The target was an ASCH domain-containing protein from Candidatus Pacearchaeota.

Target sequence: MKIKSSKPIGKIVKGDKMKVNGKELVVDAHYVFEDYKTTKEMLIELYDPKAKEDAGDFQLRYFDDQVEDTIKFYELKVIVYEDVEIKSLEW

Starting nanobody, numbered sequentially along the chain: QLQLVESGGGLVQAGGSMRLSCAASGSISTLRMGWHRQAPGKQRELVAAIALDNTYYDDSVKGRFTISRDNTKNTVYLQMNSLKVEDTAVYYCARMRLIRGEWEYYWGQGTQVTVSS

Structure prediction before any mutation:
């Protein structure tokens, strides 16, 4: 997995851009999904601004104490977010 | 304002087949569409959904029901085979959107399906 960052992932906010596997996505939200005291599972909601209507909905999820080891990428298929292998990630 | 009108419901014997139709007032080709049902005294539940070329089915209907659409007619179908009395419900067509982690639904009026033994 190739990672290229311009700032700490925790500083990503709504309106920022991220590139995952070469696809340019826009951040819609970034929040704590689950708080485990010693770590937090964070969720970034992403959309493809070029996608038609109900397509182009994605998520990144990571644990904030081990970002590179735990970050996962998901695509909303019909009603379920499904895991997608990360080959490259840039912000 | 997408309007959805269901049709094709009625009375059918157990083991029989029925096809429901959902006519939309506009294009559905890029929309996430679904069929839900509500049996008496129960909550409305998702039965099947379609988005682009992908489909989803509840385990209770897999292998018996088929969701499909005809984008030229702006119509979604639910083909129901091997019907059981437990399939008796009002069936609703819906457009489904996921907004900030919560599903939003735009419903049709529903069509009654009654399966008799």
């Amino acid at each position: 997995m190739k990672i290229k960052s311009s700032k700490p992932i925790g500083k990503i906010v709504k309106g920022d851009k991220m590139k995952v596997n070469g696809k340019e996505l826009v951040v819609d939200a970034h929040y704590v999904f689950e708080d485990y005291k010693t770590t937090k599972e964070m969720l970034i909601e992403l959309y493809d601004p070029k996608a038609k209507e109900d397509a182009g909905d994605f998520q990144l999820r990571y644990f904030d104490d081990q970002v590179e080891d735990t970050i996962k990428f998901y695509e909303l298929k019909v009603i379920v977010y499904e895991d997608v292998e990360i080959k490259s990630l840039e912000w | 304002q997408l309007q959805l009108v269901e049709s094709g419901g009625g009375l059918v014997q157990a083991g029989g087949s029925m096809r429901l139709s959902c006519a939309a007032s506009g294009s559905i080709s890029t929309l996430r569409m679904g069929w839900h049902r509500q049996a008496p005294g129960k909550q409305r539940e998702l039965v099947a959904a379609i988005a682009l070329d992908n489909t989803y089915y509840d385990d209770s209907v897999k292998g018996r029901f088929t969701i499909s659409r005809d984008n030229t007619k702006n119509t979604v179908y639910l083909q129901m085979n091997s019907l059981k009395v437990e399939d008796t419900a009002v069936y609703y067509c819906a457009r489904m959107r996921l907004i900030r982690g919560e599903w939003e639904y735009y419903w049709g009026q529903g069509t009654q399906v009654t399966v008799s033994s």

All structures and outcomes here were computed from predicted models of the binding interface, not measured.

The first design made the mutation L52M in the binder's CDR2, where leucine only grazed the target's A55. It ranked about level with the starting design, which remained the baseline, meaning the best design so far. Methionine grazed A55 just as lightly, so exchanging these hydrophobic side chains probably mattered little to the interface.

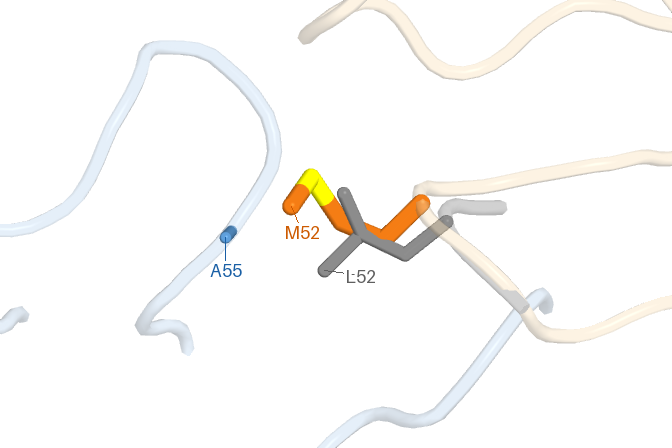
L52M beside target A55, with the old side chain gray, the new one orange and the target blue. In every panel, a dashed line is a polar contact in that particular model; the text follows the consensus of the predictions, so the two can differ.

Next came L31R in CDR1, replacing a leucine that rested against the target's E53. The ranking hardly moved, and the mutation was not kept. Arginine preserved the contact and added a salt bridge to E53. Pairing opposite charges may have gained little here because both must give up favorable interactions with water.

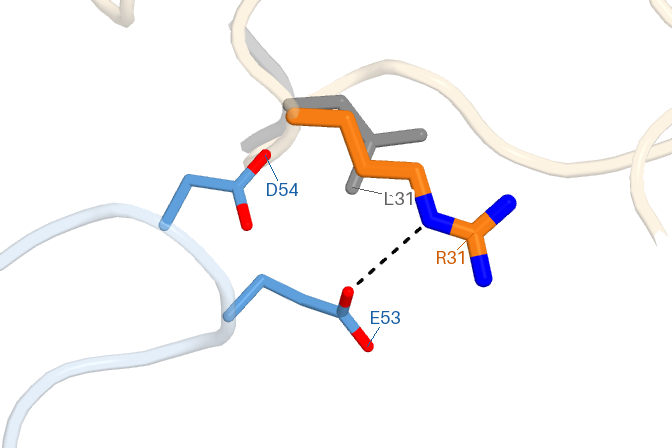
L31R with target residues E53 and D54.

R32W and Y56I were tried together. The binder's R32 lay against target D54, hydrogen-bonded to it through its own backbone, and also bonded to the backbones of target D54 and V78. Binder Y56 leaned on the target's V78 and I79. The pair ranked far worse and was dropped. The complex could not be modelled reliably, so the new contacts were unknown. Losing arginine's hydrogen bonds or tyrosine's broad ring could each have contributed.

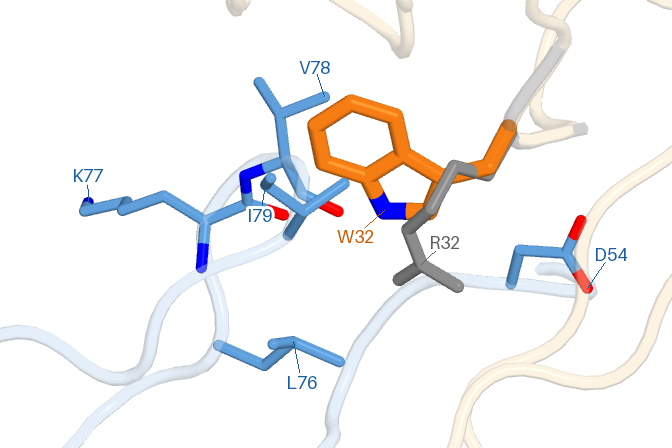
R32W laid onto the earlier design's pose, with target D54, V78 and I79.

Another design combined R32I with W103L, replacing the arginine that bonded to target D54 and V78 and a CDR3 tryptophan that lay on target I79. This was predicted to diminish binding greatly, and the baseline stood. No dependable pose emerged. Both replacements were smaller and had no side-chain hydrogen-bond donor, but their effects could not be separated.

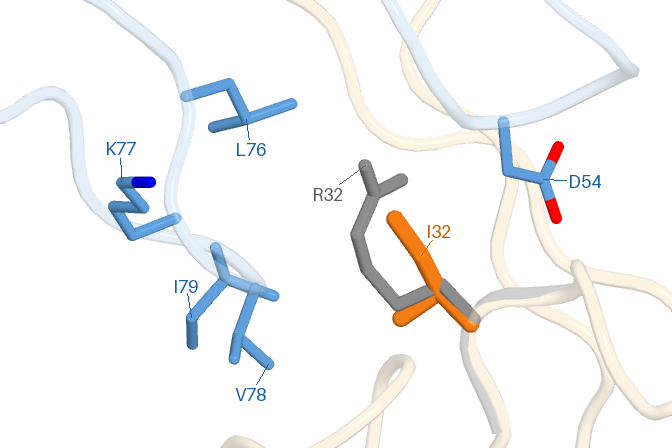
R32I near target D54 and L76 through I79.

L98V shortened a CDR3 side chain that sat against the target's L76 and Y81. Predicted binding was essentially unchanged, so leucine stayed. Valine kept only the L76 contact, while binder R32 came to rest on target L76 and the backbone of binder G101 hydrogen-bonded to target E45. These gains may have offset the loss.

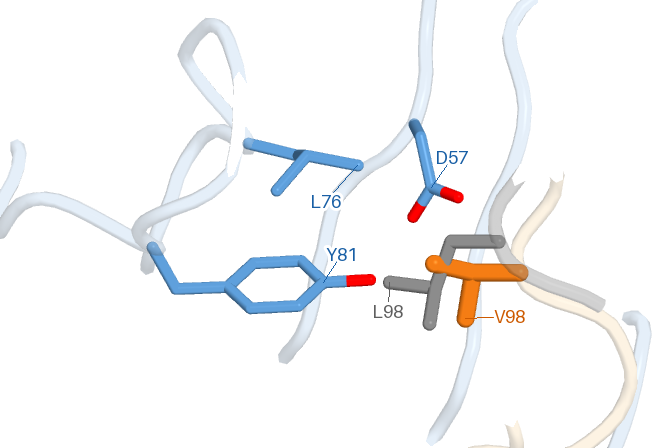
L98V among target D57, L76 and Y81.

T30Y and R32L changed CDR1 in two places. Binder T30 touched target K52 and shared a backbone-to-backbone hydrogen bond with target D54, which R32 also held. The design ranked worse and was set aside. Its placement on the target was uncertain, though disturbing two residues that gripped the same loop was a plausible cause.

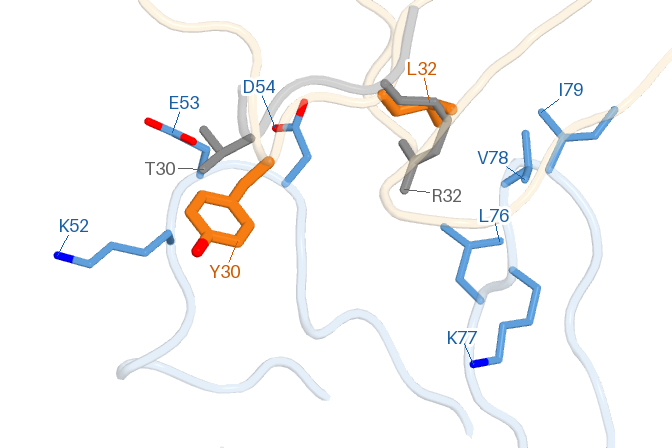
T30Y and R32L with target K52, E53, D54 and V78.

The mutations L31Y and N54Y replaced the binder leucine against target E53 and a CDR2 asparagine that brushed target V78. Together they made no appreciable difference to the ranking, and neither was retained. The binder's Y31 still met E53, while its Y54 lay along target K77 and hydrogen-bonded to it. The contacts did not explain why this added interaction brought no benefit.

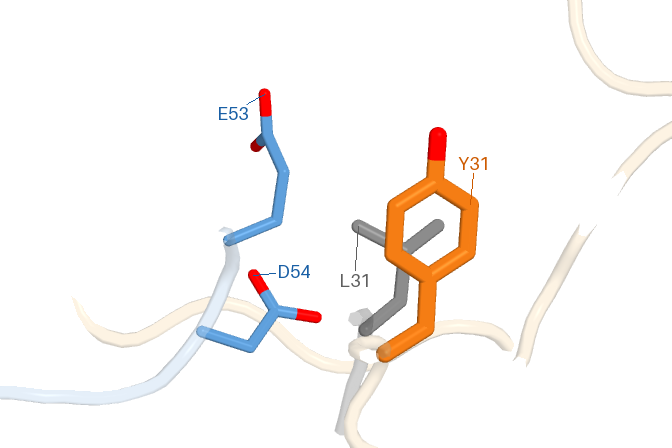
Binder mutation L31Y beside target E53 and D54.

A49M lengthened a CDR2 alanine that made only faint contact with the target's V78 and I79. It ranked far worse, and alanine stayed. The prediction gave no trustworthy arrangement of the two proteins. Methionine may have been too large for the space, since a residue with little contact can still matter by leaving room.

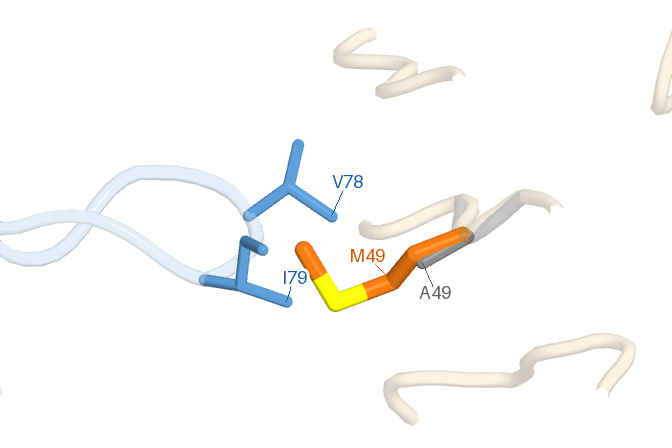
A49M placed on the earlier design's pose, near target V78 and I79.

R32N changed only the binder arginine that bonded to target D54 and V78. The mutation was predicted to diminish binding and was discarded. Although no reliable pose was available, this single change showed that the arginine mattered in its own right. Asparagine can donate hydrogen bonds, but it probably lacked the necessary reach or positive charge.

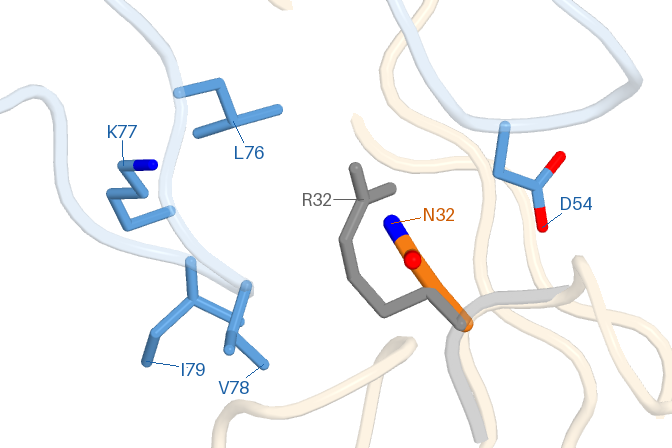
R32N with target D54 and L76 through I79.

L31K was then paired with L98I, changing the binder leucines that touched target E53 and target L76 and Y81, respectively. This design ranked better and became the baseline. K31 lay against E53 and formed a salt bridge with it, and binder T30 gained a hydrogen bond to the same glutamate. I98 only skimmed target D57, L76 and Y81. Fuller engagement of E53 was a plausible reason, although this comparison could not credit either mutation alone.

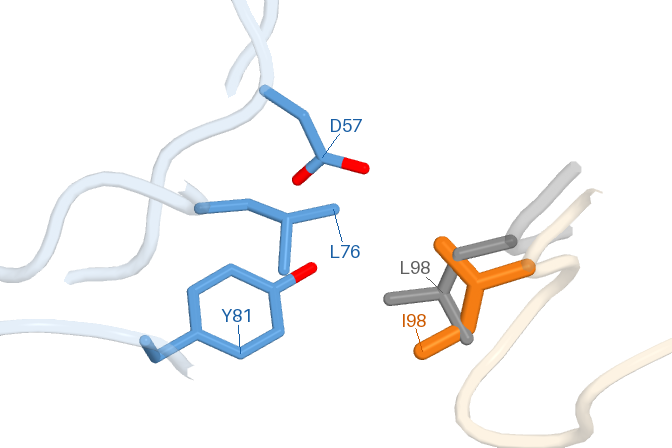
L98I with target D57, L76 and Y81.

On that baseline, T30Y and N54W introduced two aromatic side chains. Binder T30 had engaged target K52, E53 and D54, whereas binder N54 scarcely reached target V78. The combination ranked worse and was not carried forward. Its contacts could not be assigned with confidence. Tyrosine may have fitted poorly in threonine's place, but both designs containing T30Y also carried another mutation.

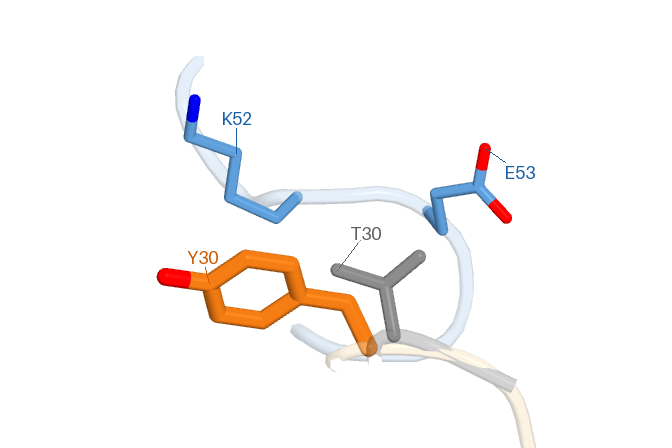
T30Y next to target K52 and E53.

L52G removed the binder side chain that grazed target A55. It was predicted to boost binding, and glycine joined the baseline. G52 had no consistent contact with the target, but binder R32 now rested on target L76. Since methionine had behaved like leucine, shedding bulk or freeing the backbone may have let nearby residues settle more favorably.

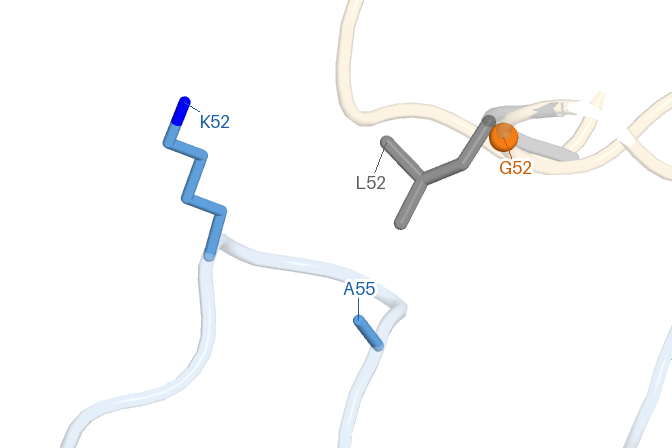
Binder mutation L52G near target K52 and A55.

At the neighboring position, A51L enlarged a binder alanine that touched target V78. The resulting design ranked better and took over as the baseline. Leucine lay against target D54 instead. Its longer side chain probably filled space beside this aspartate, which CDR1 already held.

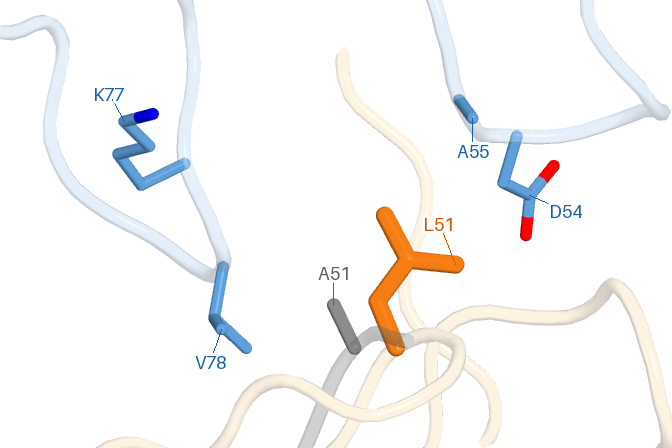
A51L with target D54, A55, K77 and V78.

R32L was now tried alone, replacing the binder arginine that hydrogen-bonded to the backbones of target D54 and V78. Predicted binding diminished sharply, and arginine was retained. Leucine kept the bond from its own backbone to D54 and touched target D54, V78 and I79. However, arginine's other hydrogen bonds disappeared, as did a salt bridge between binder R100 and target E45. Hydrophobic contact apparently could not replace those polar interactions.

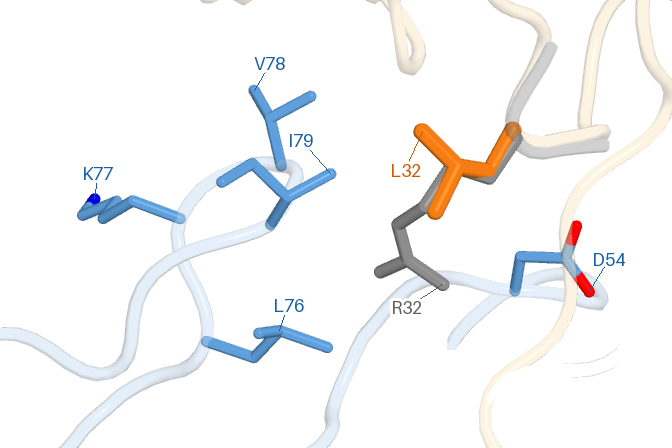
R32L alongside target D54, V78 and I79.

A49Y put an aromatic ring where the binder's alanine lightly met target V78 and I79. The design ranked far worse and was rejected. As with methionine, no convincing pose was found, which supported the inference that this position had little room for a large side chain.

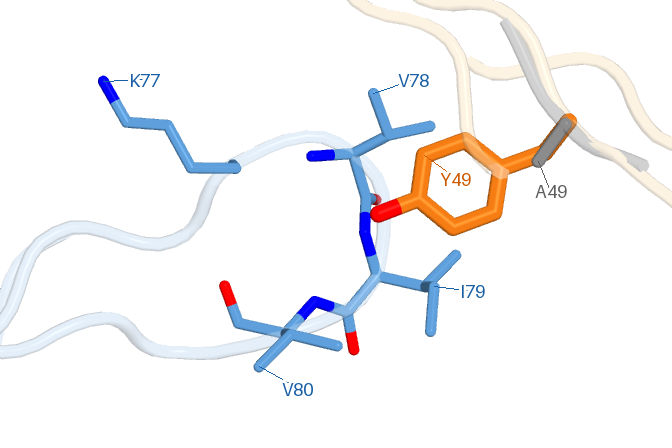
A49Y overlaid on the earlier design's pose, with target K77 through V80.

R32D reversed the charge of the binder residue that held target D54 and V78. It was predicted to diminish binding severely, leaving the baseline as it was. The new contacts were uncertain. Aspartate's short, negative side chain cannot donate arginine's hydrogen bonds, and it may also have repelled D54.

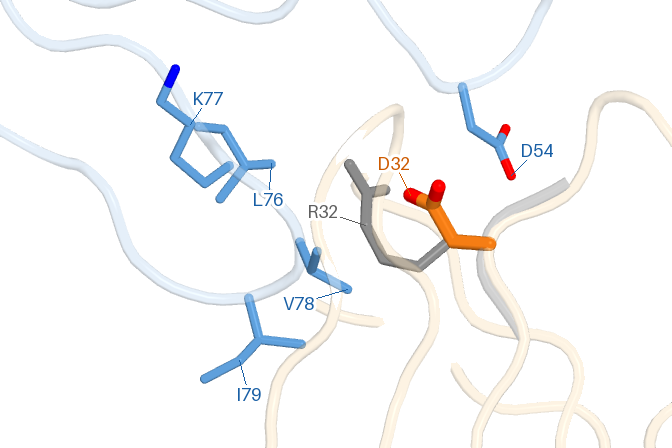
R32D set on the earlier design's pose, with target D54 and L76 through I79.

Y56W enlarged the CDR2 ring that leaned on target V78 and I79. The ranking stayed about the same, and tyrosine was kept. Tryptophan met the same two residues, suggesting that either aromatic ring could cover this hydrophobic patch.

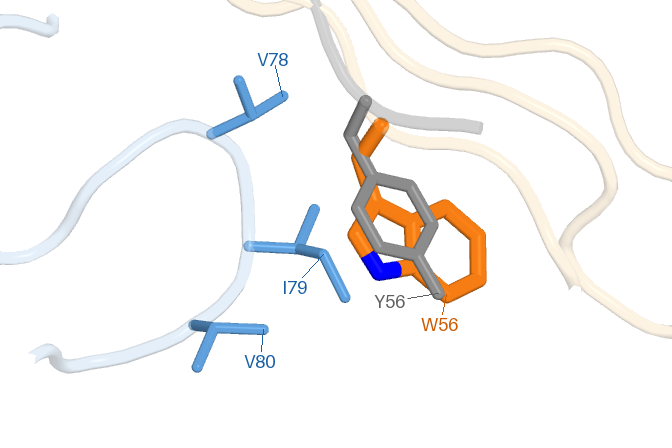
Y56W beside target V78, I79 and V80.

L51H exchanged the binder leucine against target D54 for a more polar ring. It ranked worse, so leucine remained. Histidine touched target D54 and A55, but binder T30 lost its backbone hydrogen bond with D54, and binder R100 lost its salt bridge to target E45. The rigid ring may have shifted the binder in a way that leucine did not.

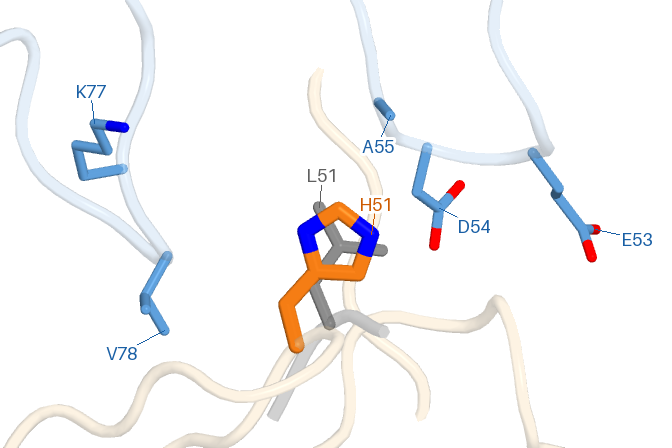
L51H among target E53, D54, A55, K77 and V78.

I98L restored the original CDR3 residue where isoleucine skimmed target D57, L76 and Y81. The design ranked on a par with the baseline, which kept I98. Leucine rested on Y81, and binder Y56 gained contact with target V80. This indifference suggested that L31K had supplied the earlier gain from L31K and L98I. A salt bridge alone would not explain it, however, because arginine at position 31 had formed one without benefit.

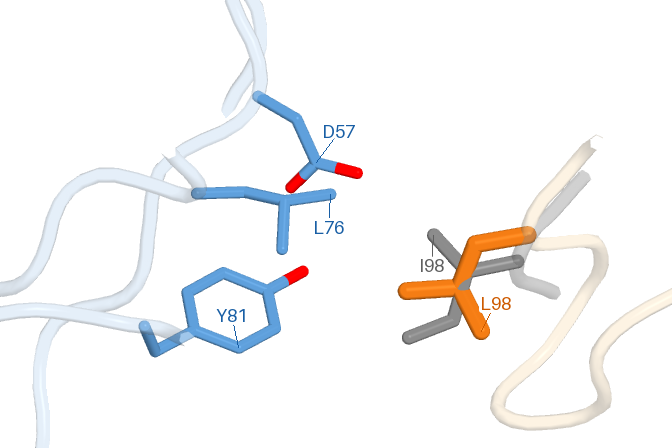
I98L near target D57, L76 and Y81.

The best design overall carried L31K, A51L, L52G and L98I. It ranked far better than the starting nanobody, and its interface was predicted with moderate confidence.

Final sequence: QLQLVESGGGLVQAGGSMRLSCAASGSISTKRMGWHRQAPGKQRELVAAILGDNTYYDDSVKGRFTISRDNTKNTVYLQMNSLKVEDTAVYYCARMRIIRGEWEYYWGQGTQVTVSS

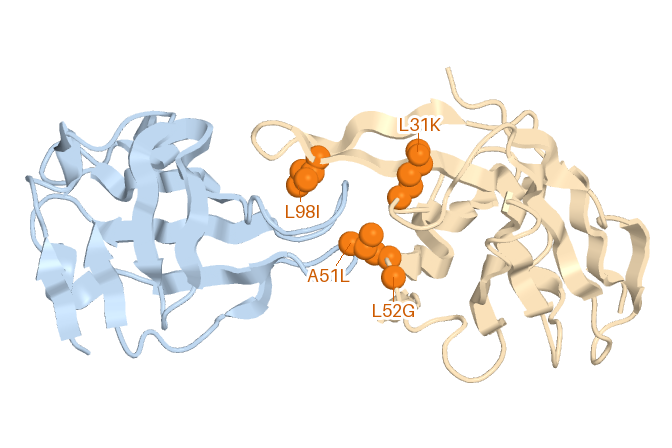
The final complex, with the target pale blue, the binder pale orange and side chains that differ from the start as orange spheres.

The predictions favored a binder that met the target's acidic E53 and D54 with positive charges and hydrogen bonds. Binder R32 was central, and every design that replaced it ranked worse or far worse. Around it, binder T30 hydrogen-bonded to both acidic residues, K31 paired with E53, and R95 formed salt bridges with both. Binder R100 added salt bridges to target D28 and E45, despite lying near the like-charged target K14. Hydrophobic side chains covered the target's V78 and I79, with binder Y56 on both and L46 and W103 on I79. The roles of L46, R95, R100 and W103 were inferred from contacts, as none was mutated alone.

In the binder's CDR2, the predictions favored a small alanine at 49, leucine at 51 and glycine at 52, and accepted tyrosine or tryptophan at 56. Position 98 in CDR3 tolerated leucine, isoleucine or valine. The changes to avoid were replacing R32, adding bulk at 49, placing histidine at 51 and, less certainly, putting tyrosine at 30.